Minibinder variants against an archaeal peroxiredoxin

Target, a peroxiredoxin from Archaea: MGEKGISIVISTGTEEKMVMLGVLSQTAVNLGMPLRVFITGTAIPLFLKDGYTKQPVVPAGFEGFMKELREGLIKVKFQGWHELLQNSVKDGDAKVYACSLMSSALNLQKKDFDPIVEDIVGATNFMIQSAENQIIML

Starting minibinder: ESPLERLFKQARKNTRAHKEILRAAEAEVKADPKPSPAALERLEDARRNFYLRKNEKGKSYIAFMKDLFARQ

In silico complex, binder last:
């Protein structure tokens, strides 16, 4: 019987969205819930090999705010979204998938992704895995 | 660090250890086209133990968070 968990679709690679991905992933795993993550849109580059070391998307006109946010996160010793997600995969029932449509459009294969990415799957496969899950769109 | 937070962190470490055991059992079975009954039993045991530990972690986290909220 399927266990109730959390599915997160992450489609926007801005820093505040990636922070929320990390926080919600850690929370789901801390609660003992299954976690399934679907990566698409402008989040894709952050999940390529070494992509987590690159700058997240910064919306035009928000450069000052994003700098202030980043400095605040350092001050509170935020662990970082990639480390939180990586730990969630290590510590919990958590799997991370890349969108097959976006991967095909960008000519990406599994080997192009950070090892944290389990596989490339279509939306149908992800939604079937998510049948018992609450779904969060980021 | 409160006693409840310490217990949660211990439960988290235990869950991680059992996840490693589960991954090893999964790899053993995956690598063998005809896994032995003993290998299949180890996998089933690892699945059950990981499930138990992650749920214990969830309970300890809820207790820790409820205590934290009550102190506000």
């Amino acid at each position: 019987m399927g266990e109730k968990g959390i599915s997160i679709v992450i489609s926007t690679g801005t820093e505040e969205k990636m922070v929320m991905l990390g926080v919600l992933s850690q929370t789901a795993v801390n609660l003992g819930m299954p976690l399934r993550v679907f990566i698409t849109g402008t989040a894709i580059p952050l999940f390529l090999k070494d992509g987590y070391t690159k700058q997240p998307v910064v919306p035009a006109g928000f450069e000052g705010f994003m700098k202030e946010l980043r400095e605040g996160l350092i001050k509170v010793k935020f662990q970082g979204w990639h480390e939180l997600l990586q730990n969630s995969v290590k510590d919990g029932d958590a799997k991370v998938y890349a969108c097959s449509l976006m991967s095909s459009a960008l000519n990406l294969q599994k080997k192009d992704f950070d090892p944290i990415v389990e596989d490339i799957v279509g939306a149908t496969n992800f939604m079937i895995q998510s049948a018992e899950n609450q779904i969060i769109m980021l | 660090e409160s006693p409840l937070e310490r217990l949660f962190k211990q439960a988290r470490k235990n869950t991680r250890a059992h996840k490693e055991i589960l991954r090893a059992a999964e790899a053993e079975v995956k690598a063998d086209p005809k896994p032995s009954p003993a290998a299949l039993e180890r996998l089933e045991d690892a699945r059950r133990n990981f499930y138990l530990r992650k749920n214990e972690k969830g309970k300890s986290y809820i207790a820790f968070m409820k205590d934290l909220f009550a102190r506000q």

All structures and effects on binding described here came from computed models of the complex, and none was measured.

1. I62->V/F69->A ranked higher than the starting design and became the current lead. Both swaps lay in the binder's second helix. I62 had rested against target L31, which the shorter valine only grazed, while position 69 had no lasting contact with the target as either residue. The contacts did not explain the gain, and neither swap could be credited alone.

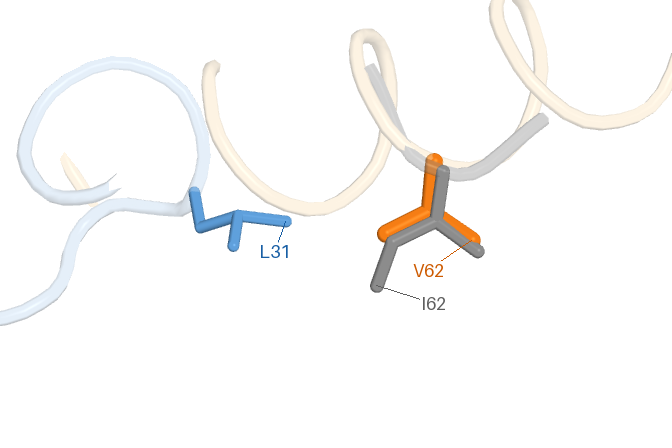
I62->V beside target L31, with the old side chain in gray, the new one in orange and the target in blue. These views use one predicted model apiece and draw its polar contacts as dashes; only those that persist from model to model count as bonds in the text.

2. With N55->K, computed binding went up, and the swap was carried forward. The asparagine in helix 2 had only brushed target E3 and G32. Lysine lay against E3, formed a salt bridge with it and donated a hydrogen bond to the G32 backbone. Binder K54 exchanged its own bond to target G32 for a salt bridge with target D93, and binder R23 lost its bond to the backbone of target V89. A longer, positive side chain probably suited this acidic patch.

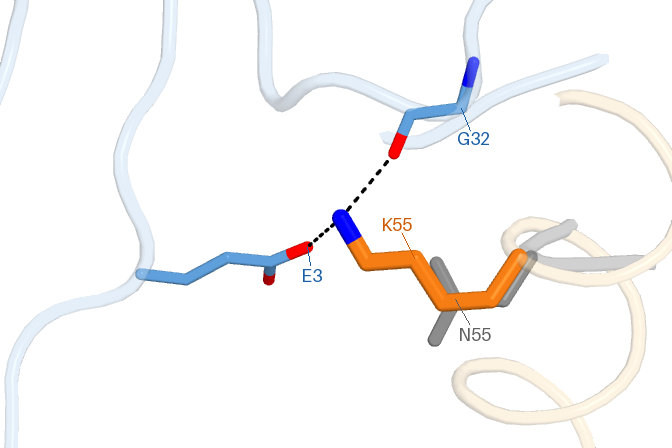
N55->K with target E3 and G32.

3. K54->R/V62->I outperformed the current lead in silico and replaced it. In helix 2, arginine kept the salt bridge to target E3 and still lay against target G32 and D93, but traded the D93 salt bridge for a hydrogen bond to the G32 backbone. Isoleucine, back at position 62, restored the hydrophobic contact with target L31. The gain could have come from arginine's broad, hydrogen-bonding head, from the fuller packing, or from both.

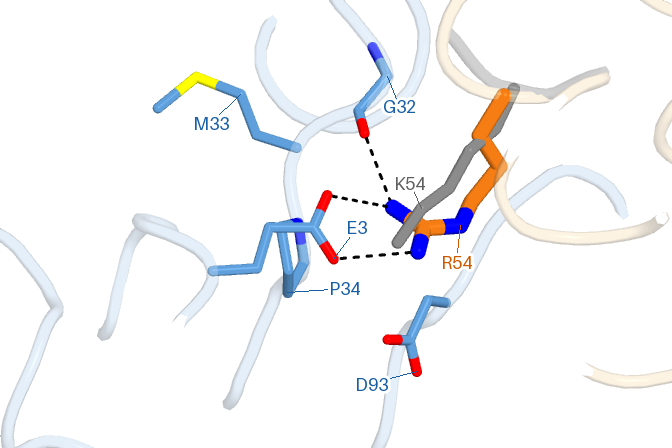
K54->R among target E3, G32, M33, P34 and D93.

4. R12->A/Y51->R was predicted to be tolerated, ranking about level with the current lead, and was not kept. In helix 1, alanine gave up the contact of R12 with target D91. In helix 2, Y51 had leaned on target M1 and E3, whereas arginine touched only E3 and formed a salt bridge there. Binder R54 gained a salt bridge to target D93, but binder K55 lost its bonds to target E3 and G32, and binder K57 its bond to target V29. Gains and losses may have cancelled.

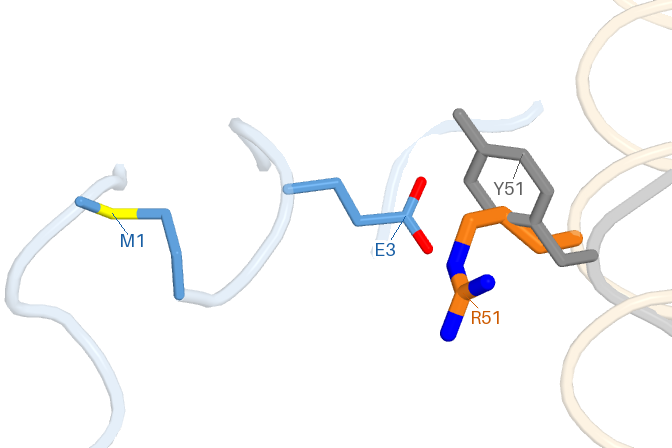
Y51->R next to target M1 and E3.

5. The modelled interface deteriorated sharply with K19->F/R54->K. From helix 1, K19 had hydrogen-bonded to the backbone of target V89 and G92; phenylalanine sat against target D91 and G92 but had no donor to offer. Lysine at 54 bridged to target E3 and D93 without bonding to G32. Binder R12 and K57 also lost contacts with target D91, and binder F50 with target G92. Losing the lysine's bonds at the end of a target helix was a plausible cause, though the swaps were not separated.

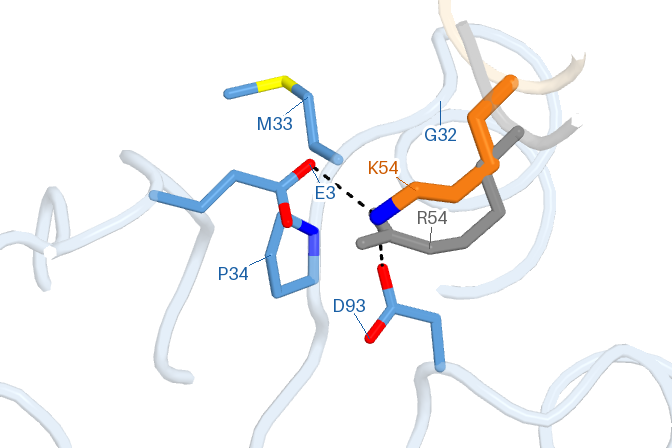
R54->K with target E3, G32 and D93 nearby.

6. R12->P/K57->Y ranked far lower than the current lead, and the binder could not be placed reliably on the target. R12 had touched target D91, while K57 in helix 2 had lain along target N30 and bonded to the backbone of target V29 and D91. Proline may have disrupted helix 1, and tyrosine may have been too bulky for the lysine's site.

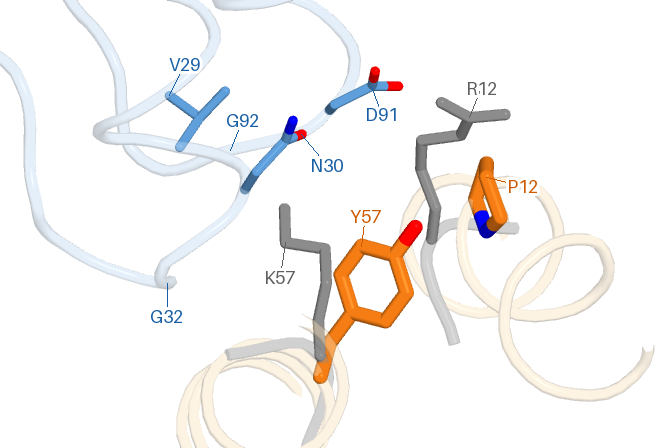
K57->Y and R12->P overlaid on the earlier design's pose, near target V29, N30 and D91.

7. On its own, K19->S sent computed binding far down. Serine made a hydrogen bond to the backbone of target K90 in place of the lysine's bonds to target V89 and G92. Other contacts shifted too: binder R16 settled against target D91 as binder R12 left it, binder R54 gained a salt bridge with target D93, and binder K55 lost its bonds to target E3 and G32. A short polar group was evidently not enough, suggesting that lysine's reach, its charge or both mattered here.

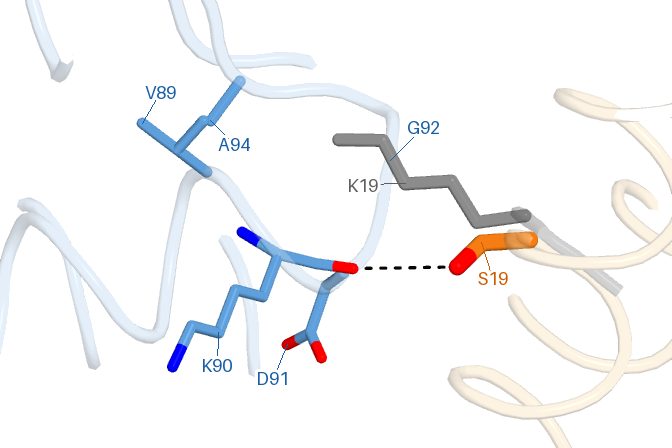
K19->S facing target V89, K90, D91 and G92.

8. F8->Q/F50->K was predicted to be severely damaging, and no dependable complex emerged. F8 in helix 1 had covered target N30, and F50 in helix 2 had lain over the target loop at G92 and D93. Glycine leaves the backbone exposed, which can suit a flat ring. Flexible polar side chains probably replaced these rings poorly, but the share of each swap was unknown.

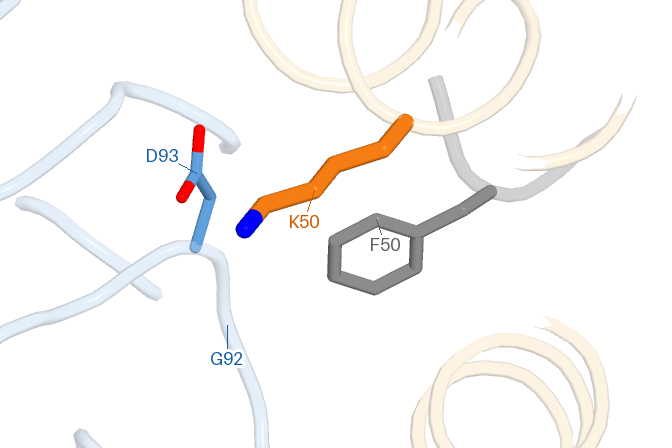
F50->K superimposed on the earlier design's pose, beside target G92 and D93.

9. The single swap R54->P underperformed the current lead in silico by a wide margin, leaving the binding mode unresolved. It removed the side chain that had paired with target E3, bonded to the backbone of target G32 and touched target D93. Proline also lacks the amide hydrogen that a helix needs, so distortion of helix 2 may have added to the loss.

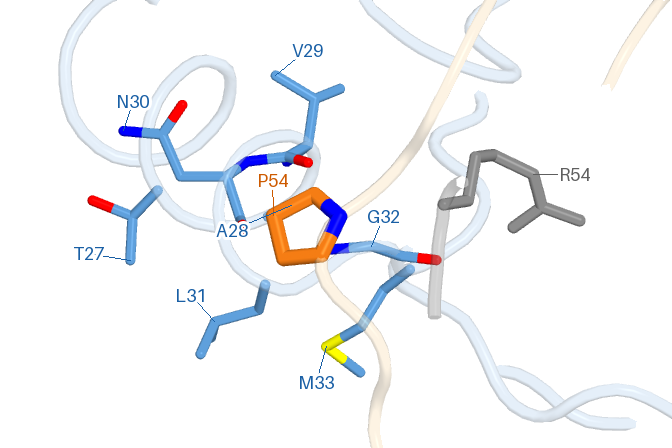
R54->P laid onto the earlier design's pose, with the target stretch from T27 to M33.

10. Computed binding fell steeply for K55->Q/I62->W, whose position on the target was uncertain. Glutamine could not supply the charge behind the salt bridge from K55 to target E3, although it can still donate hydrogen bonds. Tryptophan was much larger than the isoleucine that had fitted against target L31. Lost charge and added bulk were both possible causes.

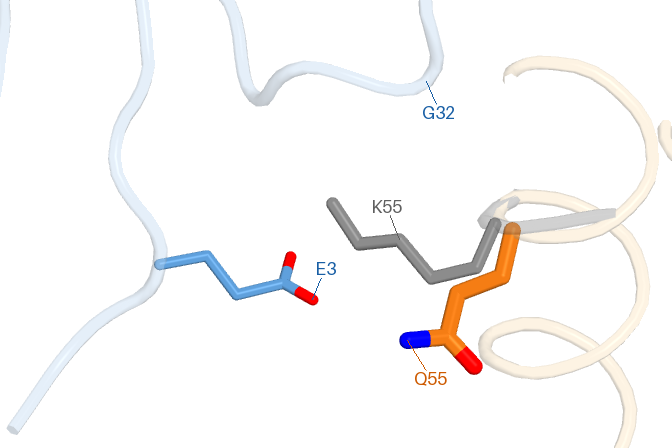
K55->Q alongside target E3 and G32.

11. K19->Y/K57->H ranked far below the current lead and gave no trustworthy bound arrangement. Both lysines had reached the target backbone, K19 at target V89 and G92 and K57 at target V29 and D91. Tyrosine and histidine can form hydrogen bonds, but their rigid, largely uncharged rings may have fitted badly where slender chains had been.

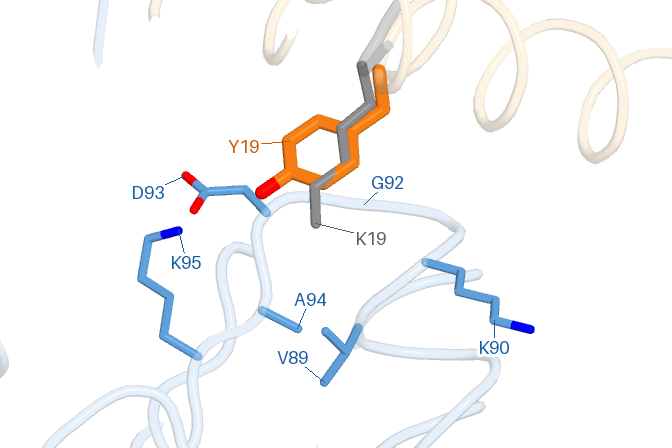
K19->Y near target V89, K90, G92 and D93.

12. With F8->E/R54->A, the modelled interface deteriorated greatly, to the point that new contacts could not be assigned. Glutamate put a negative charge where a ring had met target N30. Alanine suits a helix but could not replace the arginine's bonds to target E3 and G32. Both swaps made the binder less positive, which was probably unhelpful against a site with acidic residues.

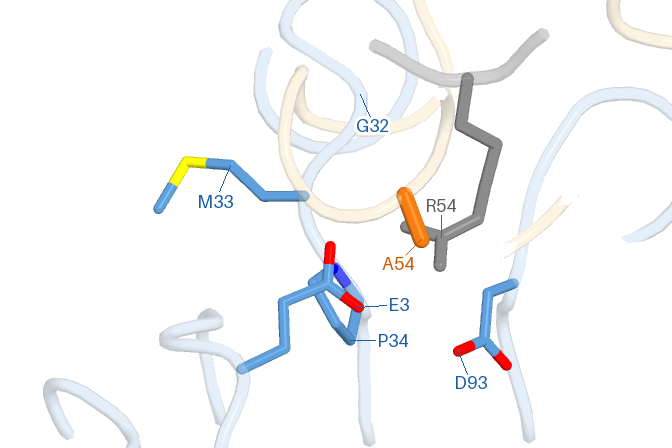
R54->A placed on the earlier design's pose, with target E3, G32 and D93.

13. F8->Y/F50->D was predicted to be highly damaging, and the models gave no reliable docking. Tyrosine added only a hydroxyl to the ring beside target N30. Aspartate removed the ring over target G92 and D93 and would have brought a negative charge close to the latter. Chemistry made the swap at 50 the likelier cause, but the variant did not show that tyrosine at 8 was harmless.

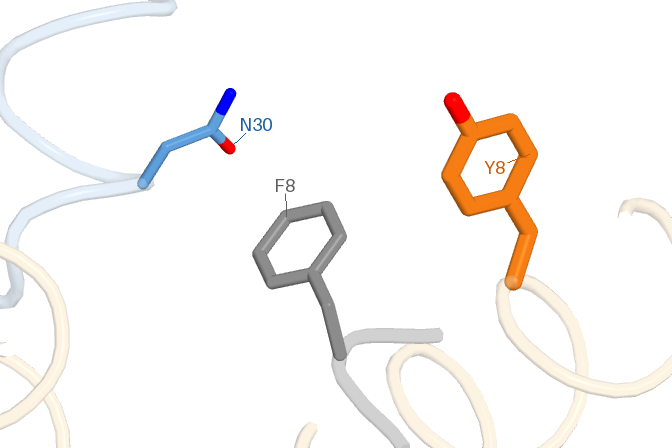
F8->Y overlaid on the earlier design's pose, next to target N30.

14. A27->R/R54->K ranked lower than the current lead. Position 27 in helix 1 made no persistent target contact before or after. Lysine at 54 kept the salt bridge with target E3 and added one with target D93, but lost the close packing against D93 and the hydrogen bond to target G32. This suggested that arginine's fit was worth more than an extra charge pair, although an indirect effect of R27 remained possible. The drop was smaller than in variant 5, consistent with K19->F having done harm there.

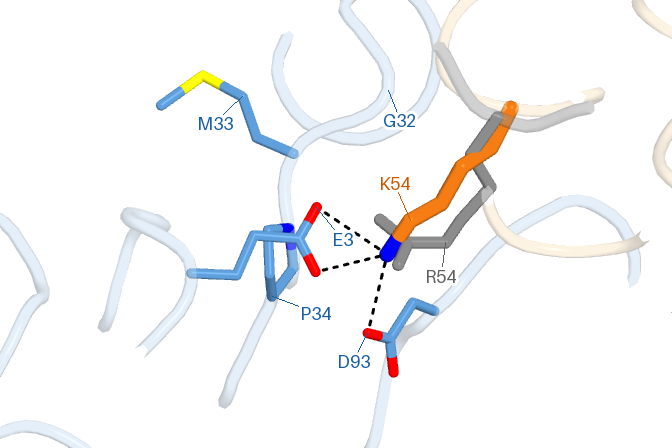
R54->K amid target E3, G32, M33, P34 and D93.

15. F8->L/Y51->F underperformed heavily in silico. Leucine did not hold the contact that F8 had made with target N30, and phenylalanine at 51 stayed against target E3 but no longer met target M1. Binder R12 moved from target D91 to a hydrogen bond with target N30. Binder K55 drew against target E3 but lost its bond to target G32, and binder K57 lost its bond to target D91. Ring shape at 8, the hydroxyl at 51 or both seemed to help seat the binder.

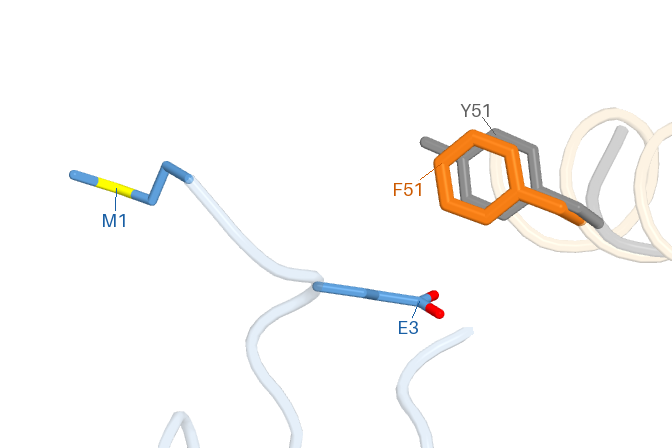
Y51->F beside target M1 and E3.

16. Computed binding dropped a long way with R16->V/R54->L. In helix 1, R16 had lain along target K90 and formed a salt bridge with target D91; valine merely touched D91. Leucine at 54 kept only a nonpolar contact with target G32. Binder Y51 shifted from target E3 to D93, binder K55 lost its bonds to target E3 and G32, and a new bond from binder T15 to the backbone of target D91 did not compensate. The loss of charge pairs on both helices was the probable cost.

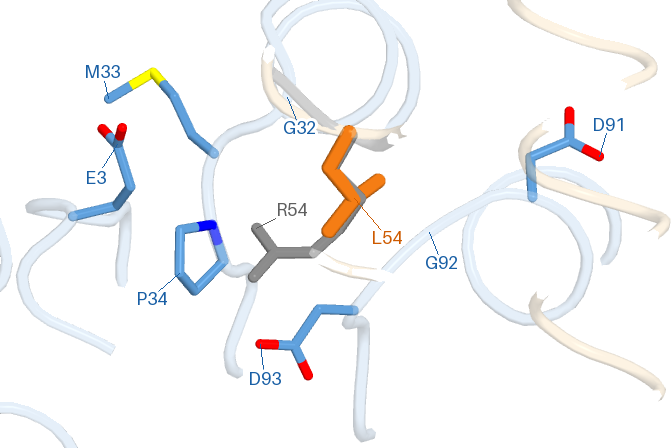
R54->L with target E3, G32 and D91 to D93.

17. Y51->M/R54->H ranked much lower than the current lead. Methionine contacted target D93 instead of M1 and E3. Histidine nestled among target V29, G32 and G92 and bonded to the backbone of target M33, with no salt bridge to E3. Binder R23 regained its bond to target V89, binder K57 moved its packing from target N30 to V29, and binder K55 lost its bond to target G32. The new contacts apparently could not make up for both swapped positions leaving target E3.

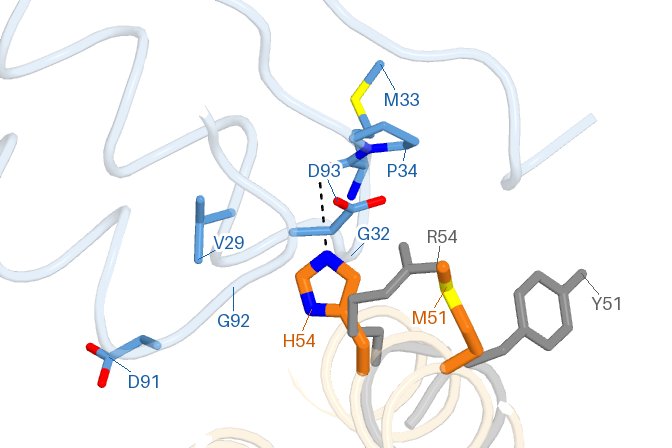
R54->H and Y51->M among target V29, G32, M33, G92 and D93.

18. The modelled interface deteriorated badly with R16->P/K57->D, and no credible bound position was found. Proline removed the salt bridge from R16 to target D91 and may have bent helix 1. Aspartate at 57 would have placed a negative charge near the backbone oxygens of target V29 and D91, to which lysine had donated hydrogen bonds. Either change might have been enough.

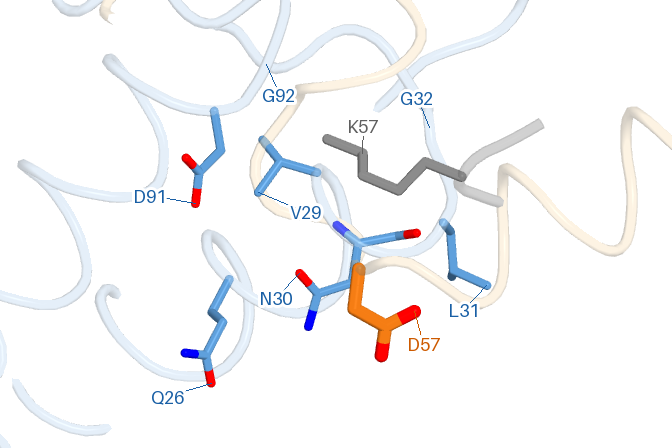
K57->D superimposed on the earlier design's pose, near target V29, N30, D91 and G92.

19. Y51->R/K57->L left computed binding about unchanged, and the current lead stayed. Arginine touched target E3 without a salt bridge and lost the tyrosine's contact with target M1. Leucine kept the contact with target N30 but not the backbone bonds to target V29 and D91. Binder R12 also left target D91, and binder K55 lost its bonds to target E3 and G32. The contacts did not explain why these losses cost so little, but an aliphatic chain at 57 appeared sufficient, at least alongside R51.

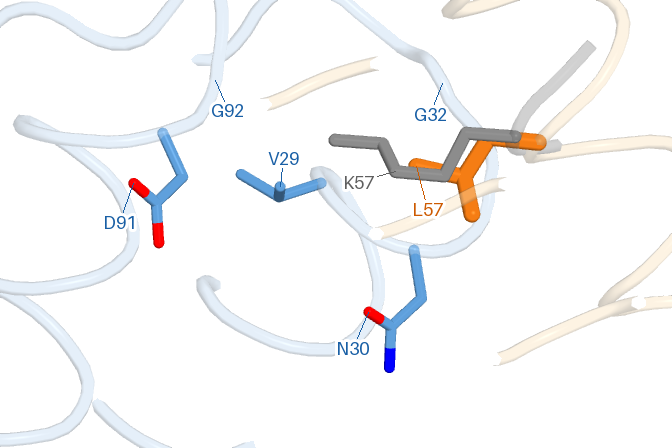
K57->L facing target V29, N30 and D91.

The best design overall was variant 3, which ranked far higher than the start and had a confidently predicted interface. It carried K54->R/N55->K/F69->A, with position 62 returned to isoleucine.

Final sequence: ESPLERLFKQARKNTRAHKEILRAAEAEVKADPKPSPAALERLEDARRNFYLRRKEKGKSYIAFMKDLAARQ

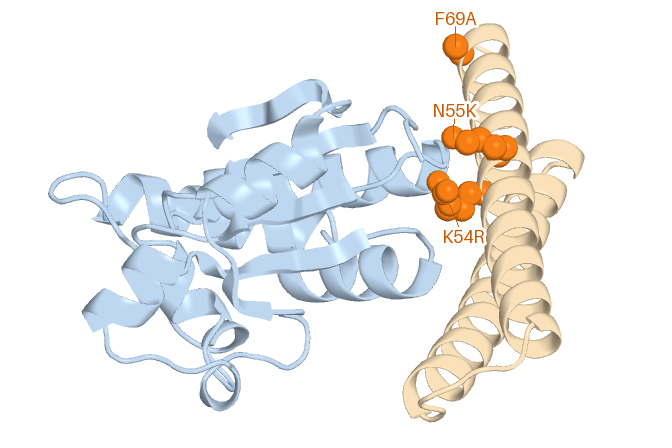
The whole final complex, with the target in pale blue, the binder in pale orange and the side chains that differ from the start as orange spheres.

The predictions favored a binder that offered long, positive side chains to the target's acidic residues and exposed backbone. Single swaps supported K19, which reached target V89 and G92, and K55 beside target E3, although the bonds of K55 were lost without net cost in the R51 variants. Arginine was preferred at 54, where it joined target E3 to the G32 backbone, and every variant that replaced it ranked lower. Binder R16 paired with target D91, but its importance rested on double swaps.

Around these charges, the predictions favored keeping the binder's rings and hydrophobic contacts: F8 on target N30, F50 on target G92 and D93, and a medium-sized aliphatic residue at 62 by target L31. That evidence also came from paired swaps, and binder Y61, against target N30 and L31, was never varied. There was some latitude for arginine at 51, together with alanine at 12 or leucine at 57. The features to avoid, judging by the variants that contained them, were proline within either helix, acidic residues at 8, 50 or 57, a short or aromatic residue at 19, and rings at 57 or 62.